# Nanobody substitutions against a bacterial DUF3168 protein

The target was a bacterial DUF3168 domain-containing protein.

Target sequence: MKMYKEFLVSFLQNLENELKLDIYPIKATIESKENFIVYEISNEEIVLSIDNKLLVKEIEISLTIYSKKYQKLRNIKEDLENLLFSIDKKPTDILIAGEDEENGFYHSNMFLTFKF

Starting nanobody, numbered sequentially along the chain: QVQLVESGGGLVQAGGSLRLSCAASGRTFGVYFVGWFRQAQGKEREFVATIYLSGDRTYYTNSVKGRFTISRDDATNTVYLQMNSLKPEDTAIYYCAALVSGGRKEIDDAKDYSYWGQGTQVTVSS

Modelled complex:
Amino acid sequence: MKMYKEFLVSFLQNLENELKLDIYPIKATIESKENFIVYEISNEEIVLSIDNKLLVKEIEISLTIYSKKYQKLRNIKEDLENLLFSIDKKPTDILIAGEDEENGFYHSNMFLTFKF
Amino acid sequence: QVQLVESGGGLVQAGGSLRLSCAASGRTFGVYFVGWFRQAQGKEREFVATIYLSGDRTYYTNSVKGRFTISRDDATNTVYLQMNSLKPEDTAIYYCAALVSGGRKEIDDAKDYSYWGQGTQVTVSS
Repeated sequence: MKMYKEFLVSFLQNLENELKLDIYPIKATIESKENFIVYEISNEEIVLSIDNKLLVKEIEISLTIYSKKYQKLRNIKEDLENLLFSIDKKPTDILIAGEDEENGFYHSNMFLTFKF
Repeated sequence: QVQLVESGGGLVQAGGSLRLSCAASGRTFGVYFVGWFRQAQGKEREFVATIYLSGDRTYYTNSVKGRFTISRDDATNTVYLQMNSLKPEDTAIYYCAALVSGGRKEIDDAKDYSYWGQGTQVTVSS
């Protein structure tokens, strides 16, 4: 089975380059930044067919956008969504989980489902 | 082809509690979230809370955080909204709604919910 991790690295690098924002794994230390994204693999699914073949693997990626300014948060959110519609391998689901404010940052969370 | 039936509404004094129920029936395959919206007289329908049926994700509008709890019972296909510390401003018709999988969805936007109940009145007196 081809590992989805190569896809994930390319996907995140492309997002960083196109959005001109740093994207950190959820456990990373984040130095003084006004705007950034945090990612996490929030679900992985691998199933076996009755023929013992590996079925299409699905992953769910959580992206959380942080910004010290509300309008900037909304602009990044829009740019990210537009980019997601333009890439070759599109997510099958995009779930948008509202906006909130915590610890001096506005933030919004998205869940992206990719099937392989 | 999902049917949603709300129950548990009524009249309660400020500071009191109510529990709303939303029973789901029919073709529930593909439903991601079941949630609650409310509409006060003269206002637009607003998001209250929603729960992901395949996990532990719950979301609330800010004005109800800490007072309302959404939960589910998979055995009965029922979602509950426990409403504590009720205020007169919570007075509204409460609607249960279902969000199905596929595409781009905002979990707090009524336009992204495909199936709706007929509503149950909650009235909180001073």

Every structure and binding effect described here is a computational prediction, not a measurement.

## CDR3 beside target Ile96

The first variant, Glu106→Tyr in CDR3, was predicted to bind worse than the start, which remained the running best. Glu106 had rested against target Ile96. The variant could not be placed on the target with confidence, so there were no reliable new contacts to explain the result.

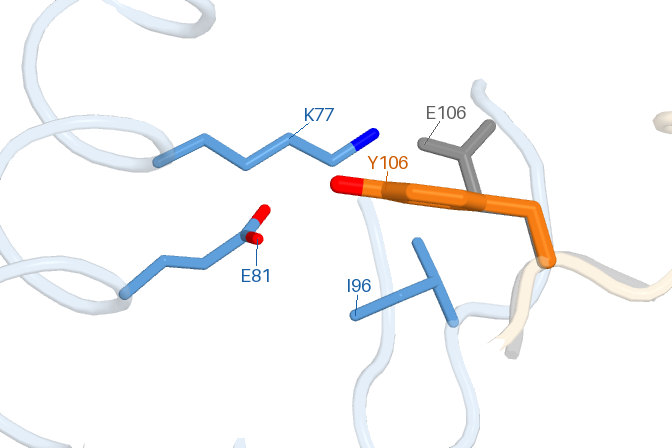
Glu106→Tyr overlaid on the earlier pose, with the old side chain gray, the new one orange, and target Lys77, Glu81 and Ile96 blue. Each close-up shows one of several predicted models, with close polar atoms joined by dashes; the text follows the consensus of the predictions, so the two can differ.

## The CDR2 and CDR1 loops

Ser54→Arg in CDR2 scored above the start and became the running best. Serine had made no lasting contact, whereas the long, positively charged arginine reached target Glu58 and formed a salt bridge, the likely source of the gain. Binder Tyr52 also picked up contacts with target Glu60 and Leu95, although binder Arg57 lost its bridge to Glu60.

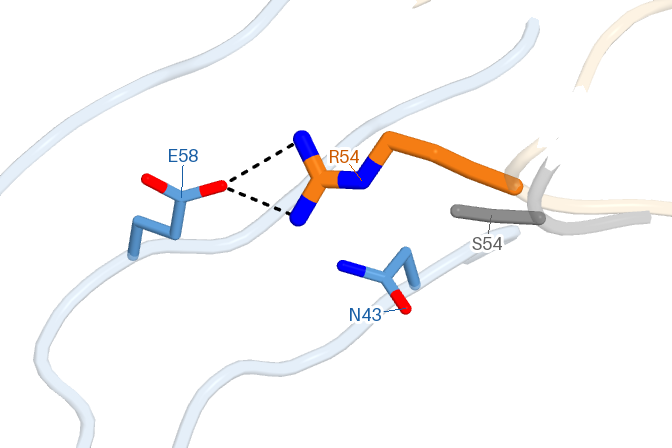
Ser54→Arg near target Asn43 and Glu58, with the old binder overlaid on the new pose.

Tyr32→Arg in CDR1 was expected to enhance affinity and was carried forward too. Tyrosine had hydrogen-bonded to target Asp93 and lain against both it and Leu95. Arginine kept only the Leu95 contact, while binder Phe33 replaced Tyr52 against that leucine. These contacts do not readily explain the gain, though a positive charge may suit such an acidic surface.

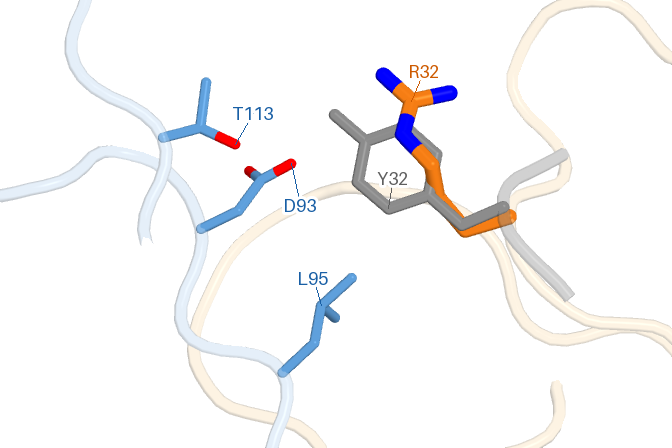
Tyr32→Arg with target Asp93, Leu95 and Thr113.

## CDR3 along the target's strand and helix

Arg104→Gln was inferior by the score and was dropped. Glutamine still lay against target Ile94 and Ile96, but a neutral amide could not keep the salt bridge to Glu81 on the target's helix. With the packing preserved, the missing charge pair was the probable cause.

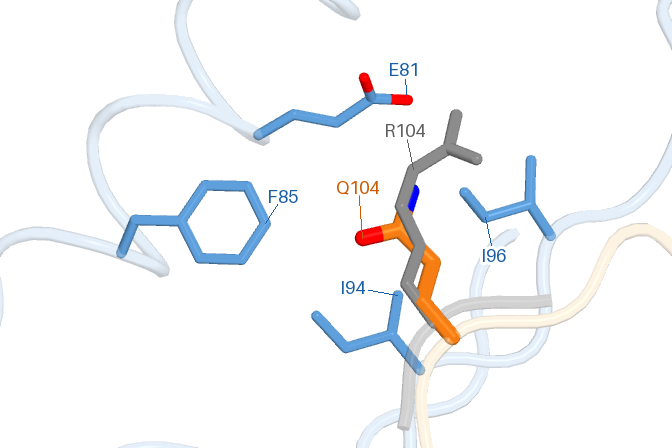
Arg104→Gln among target Glu81, Phe85, Ile94 and Ile96.

Arg104→Val also scored below the running best. The short, branched side chain made nonpolar contacts with target Phe85 and Ile94 but gave up Ile96 and the Glu81 bridge. Together, the two variants suggested that neither a polar nor a hydrophobic neutral residue could stand in for arginine's charge.

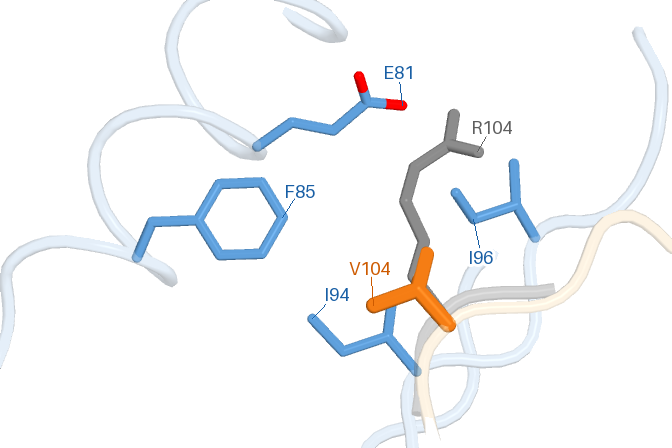
Arg104→Val among target Glu81, Phe85, Ile94 and Ile96.

Ile107→Val left predicted binding about the same, so isoleucine stayed. Both residues sat against target Ile96 and Ala97 and made a main-chain hydrogen bond with Ile96. Valine is one carbon smaller but likewise β-branched and at home in a strand, which apparently sufficed.

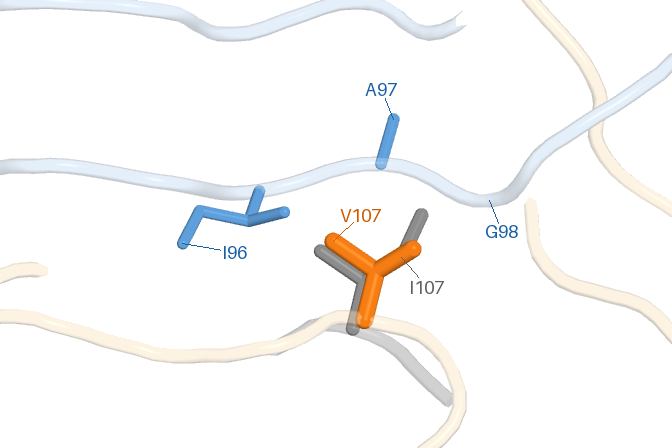
Ile107→Val beside target Ile96, Ala97 and Gly98.

Ser101→Lys scored level with the running best and was not kept. Serine only grazed target Asp93, and lysine did the same without forming a salt bridge. Simply placing a positive charge near an acid did not seem to be enough.

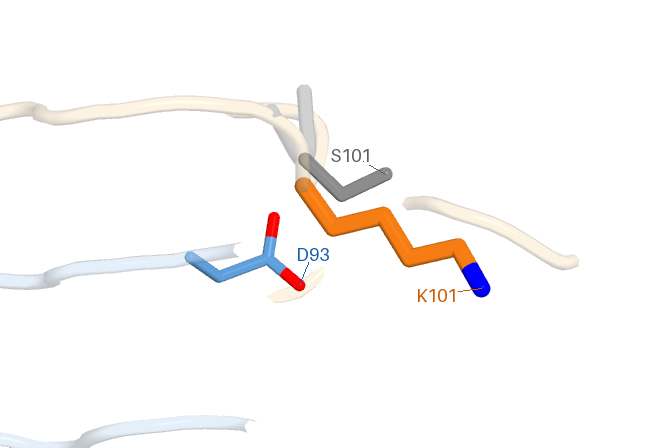
Ser101→Lys next to target Asp93.

## Around target Glu60 and Phe111

Arg54→Gly was expected to reduce affinity, and arginine was retained. In the running best, Arg54 bridged to both target Glu58 and Glu60, while glycine had no persistent contact. Binder Arg32 gained a bridge to Glu60, evidently without making up the loss. Like the earlier comparison with serine, this pointed to a need for reach and charge at position 54.

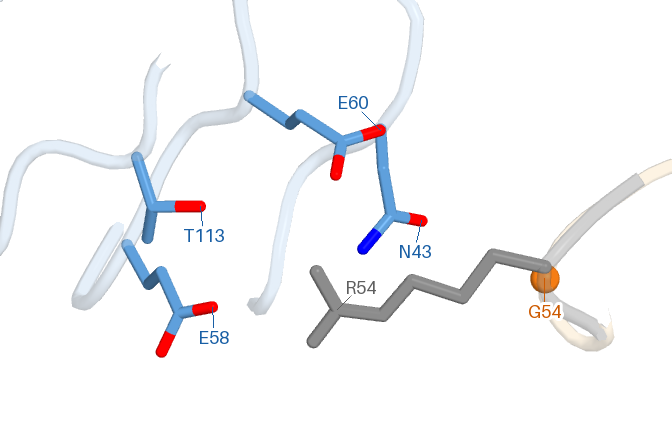
Arg54→Gly with target Asn43, Glu58, Glu60 and Thr113.

Tyr52→Arg in CDR2 made no clear difference to the score, so tyrosine remained. Arginine turned the hydrogen bond with target Glu60 into a salt bridge, added a hydrogen bond to target Ser42 and still leaned on Phe111. Elsewhere, binder Arg104 lost contact with target Ile96. One workable set of interactions seemed to have been traded for another.

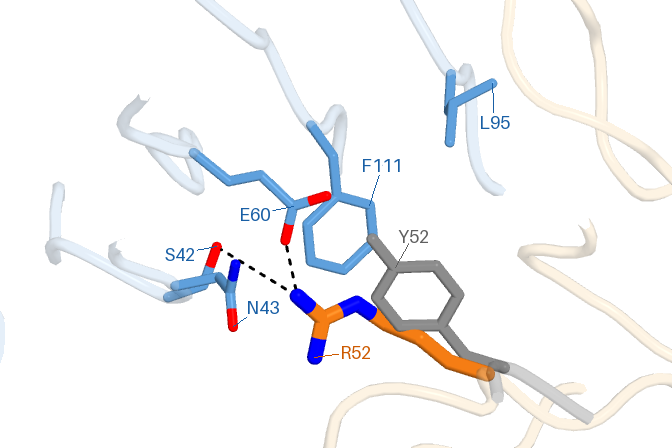
Tyr52→Arg with target Ser42, Glu60 and Phe111.

With Phe33→Tyr in CDR1, the nanobody was predicted to bind worse, and the variant was set aside. Phenylalanine had sat against target Leu95, whereas tyrosine only brushed Leu95 and Phe111. Binder Tyr52 lost its packing against target Glu60, binder Arg54 its bridge to that residue, and binder Ile107 its packing against target Ile96. The added hydroxyl may have fitted poorly on this nonpolar patch and unsettled the interface.

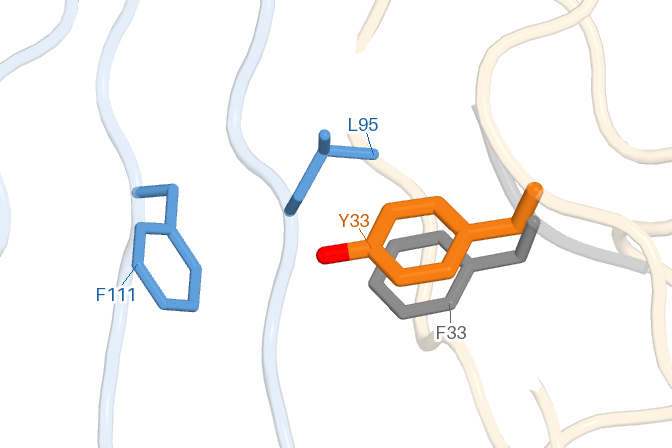
Phe33→Tyr facing target Leu95 and Phe111.

## CDR3 beside target Asp93

Ser101→Tyr scored below the running best, leaving serine in place. The ring pressed against target Asp93, which serine had hardly reached, and binder Arg57 lost a hydrogen bond to target Asn109. Since flexible lysine had been tolerated here, the rigid bulk of the ring may have been the problem.

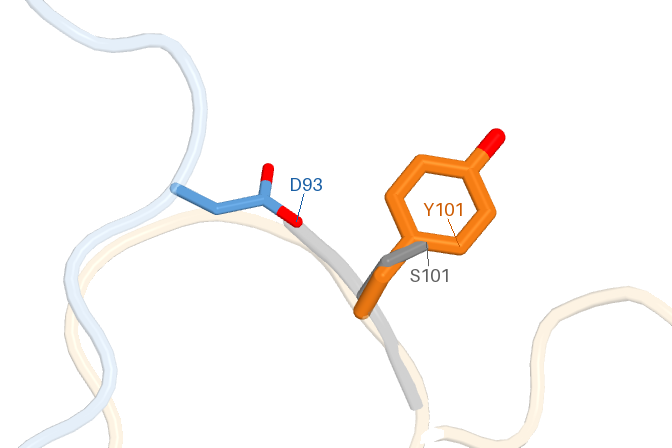
Ser101→Tyr next to target Asp93.

## The sheet face around target Leu95, Ala97 and Phe111

Arg57→Tyr in CDR2 was superior by the score and joined Arg32 and Arg54 in the running best. Arg57 had formed a salt bridge with target Glu40, hydrogen-bonded to Asn109 and touched Phe111. Tyrosine gave up those polar bonds and lay across target Ala97, Asn109 and Phe111, suggesting that this largely nonpolar spot preferred a flat ring.

Other contacts shifted too. Binder Tyr59 moved from target Ala97 to Gly98 and the backbone of Glu99, binder Arg54 replaced Tyr52 in packing against target Glu60, and binder Arg104 left target Ile94.

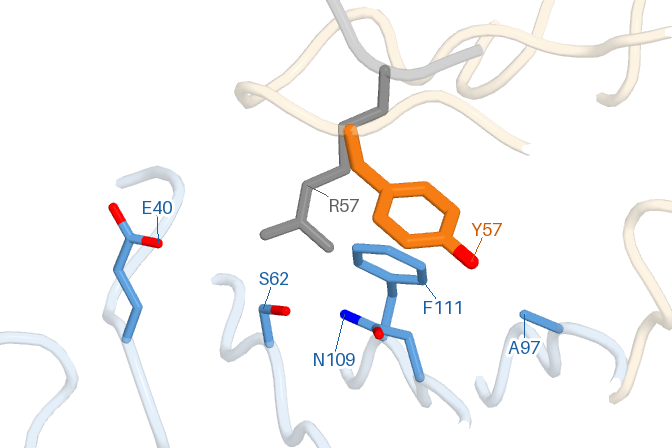
Arg57→Tyr with target Glu40, Ala97, Asn109 and Phe111.

Leu99→Val in CDR3 was predicted to bind about as well as the new running best and was not adopted. Leucine had rested on target Leu95, which the shorter valine scarcely reached. Binder Arg32 gained a salt bridge to target Asp93, possibly offsetting the looser fit.

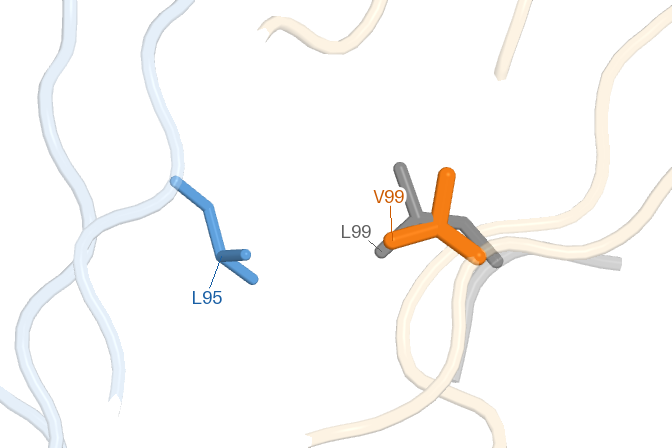
Leu99→Val beside target Leu95.

Phe33→Tyr, now with Tyr57 present, was again expected to reduce affinity and was discarded. This time both rings contacted target Leu95 and Phe111, but binder Leu99 lost its hold on Leu95, while binder Arg104 regained target Ile94. The same outcome in two backgrounds strengthened the inference that a hydroxyl was unwelcome in this hydrophobic cluster.

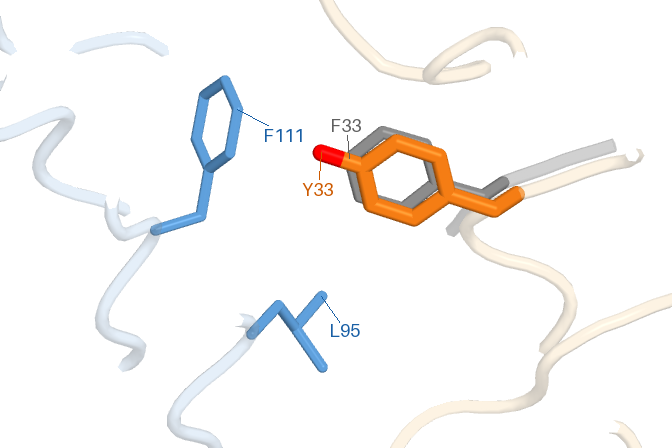
Phe33→Tyr with target Leu95 and Phe111.

## CDR2 aromatics and the flank of CDR3

Tyr52→Trp scored on a par with the running best, which stayed unchanged. Tryptophan lost tyrosine's hydrogen bonds to target Ser42 and Glu60 but lay against Ser42 and Phe111, and binder Arg104 gained contact with target Ile94. Tyrosine, arginine and tryptophan all covered target Phe111, so that shared packing may have mattered more than any particular polar bond.

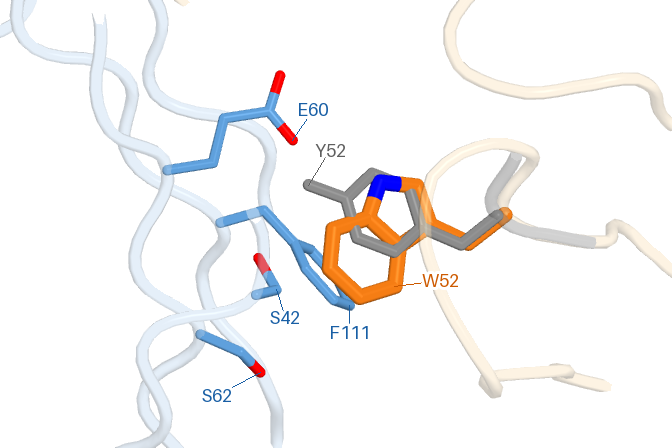
Tyr52→Trp with target Ser42, Glu60, Ser62 and Phe111.

Tyr59→Asn had no appreciable effect on predicted affinity and was not carried forward. Tyrosine had touched target Gly98 and hydrogen-bonded to the backbone of Glu99, whereas asparagine made no stable contact. Binder Tyr57 also left target Ala97, and binder Arg104 gained target Ile94. The Tyr59 contacts apparently contributed little overall.

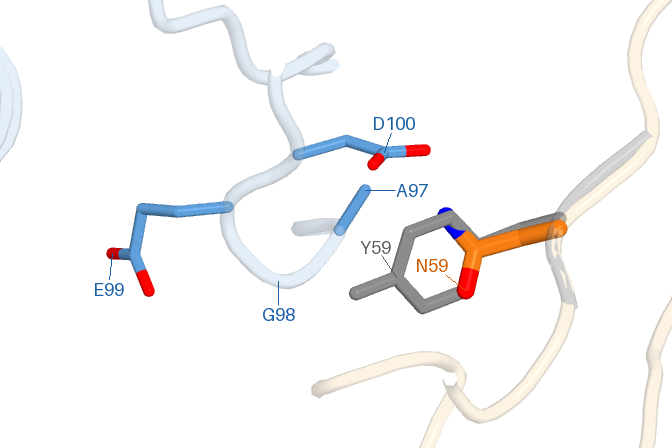
Tyr59→Asn near target Ala97, Gly98, Glu99 and Asp100.

Glu106→Asp in CDR3 was equivalent by the score, so glutamate stayed. Both acids only skimmed target Ile96, and binder Arg104 again picked up target Ile94. Shortening the side chain while keeping its charge was tolerated where tyrosine had not been, though these slight contacts did not show why.

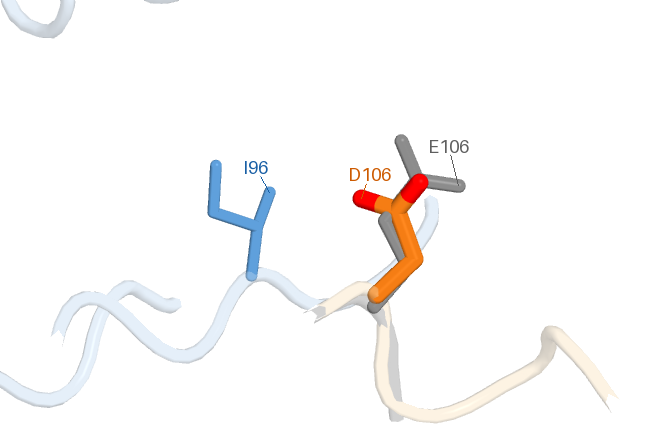
Glu106→Asp beside target Ile96.

Tyr59→Ser was predicted to bind neither better nor worse, and the running best stood. Like asparagine, serine let go of target Gly98 and Glu99, and binder Tyr57 lost target Ala97. No new contact appeared in exchange, further suggesting that the ring at position 59 was dispensable.

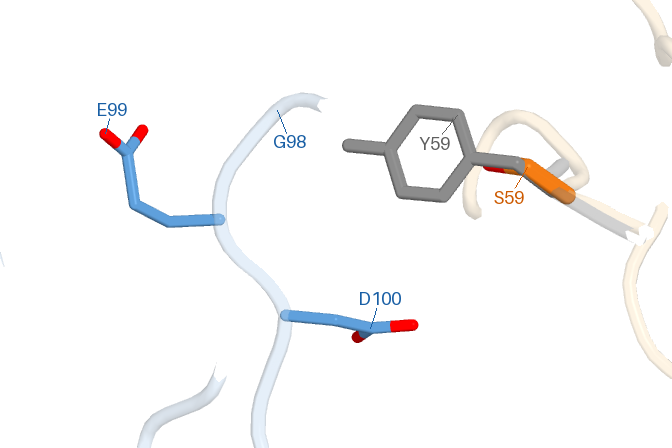
Tyr59→Ser near target Gly98, Glu99 and Asp100.

## The whole interface

The best design overall was Tyr32→Arg + Ser54→Arg + Arg57→Tyr. It was predicted to bind far better than the start, with a confidently modelled interface.

Final sequence: QVQLVESGGGLVQAGGSLRLSCAASGRTFGVRFVGWFRQAQGKEREFVATIYLRGDYTYYTNSVKGRFTISRDDATNTVYLQMNSLKPEDTAIYYCAALVSGGRKEIDDAKDYSYWGQGTQVTVSS

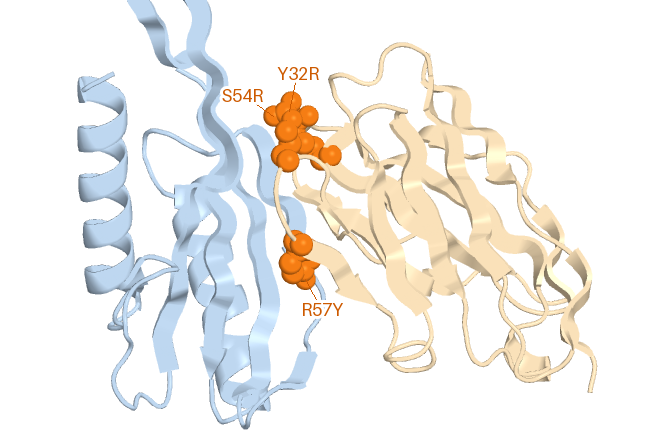
The final complex, with the target pale blue, the binder pale orange, and binder Arg32, Arg54 and Tyr57 as orange spheres.

The predictions favored a binder whose CDR3 pairs with a target strand, using the backbone of Gly103, Lys105 and Ile107 to hydrogen-bond with target Thr92, Ile94 and Ile96. They also favored long, positive side chains where these could reach the target's acids: binder Arg104 at target Glu81, and binder Arg32 and Arg54 at target Glu58 and Glu60. Framework Lys65 bridged to target Asp100 as well, but was never varied. Over the nonpolar patch of target Leu95, Ala97 and Phe111, the preference was for rings, with phenylalanine at binder position 33 and tyrosine at 57.

Binder positions 52, 59, 99 and 107 tolerated the substitutions tried. The changes to avoid, by these predictions, were replacing arginine with a neutral residue at 54 or 104, adding a hydroxyl to Phe33, and putting a bulky tyrosine at 101 or 106.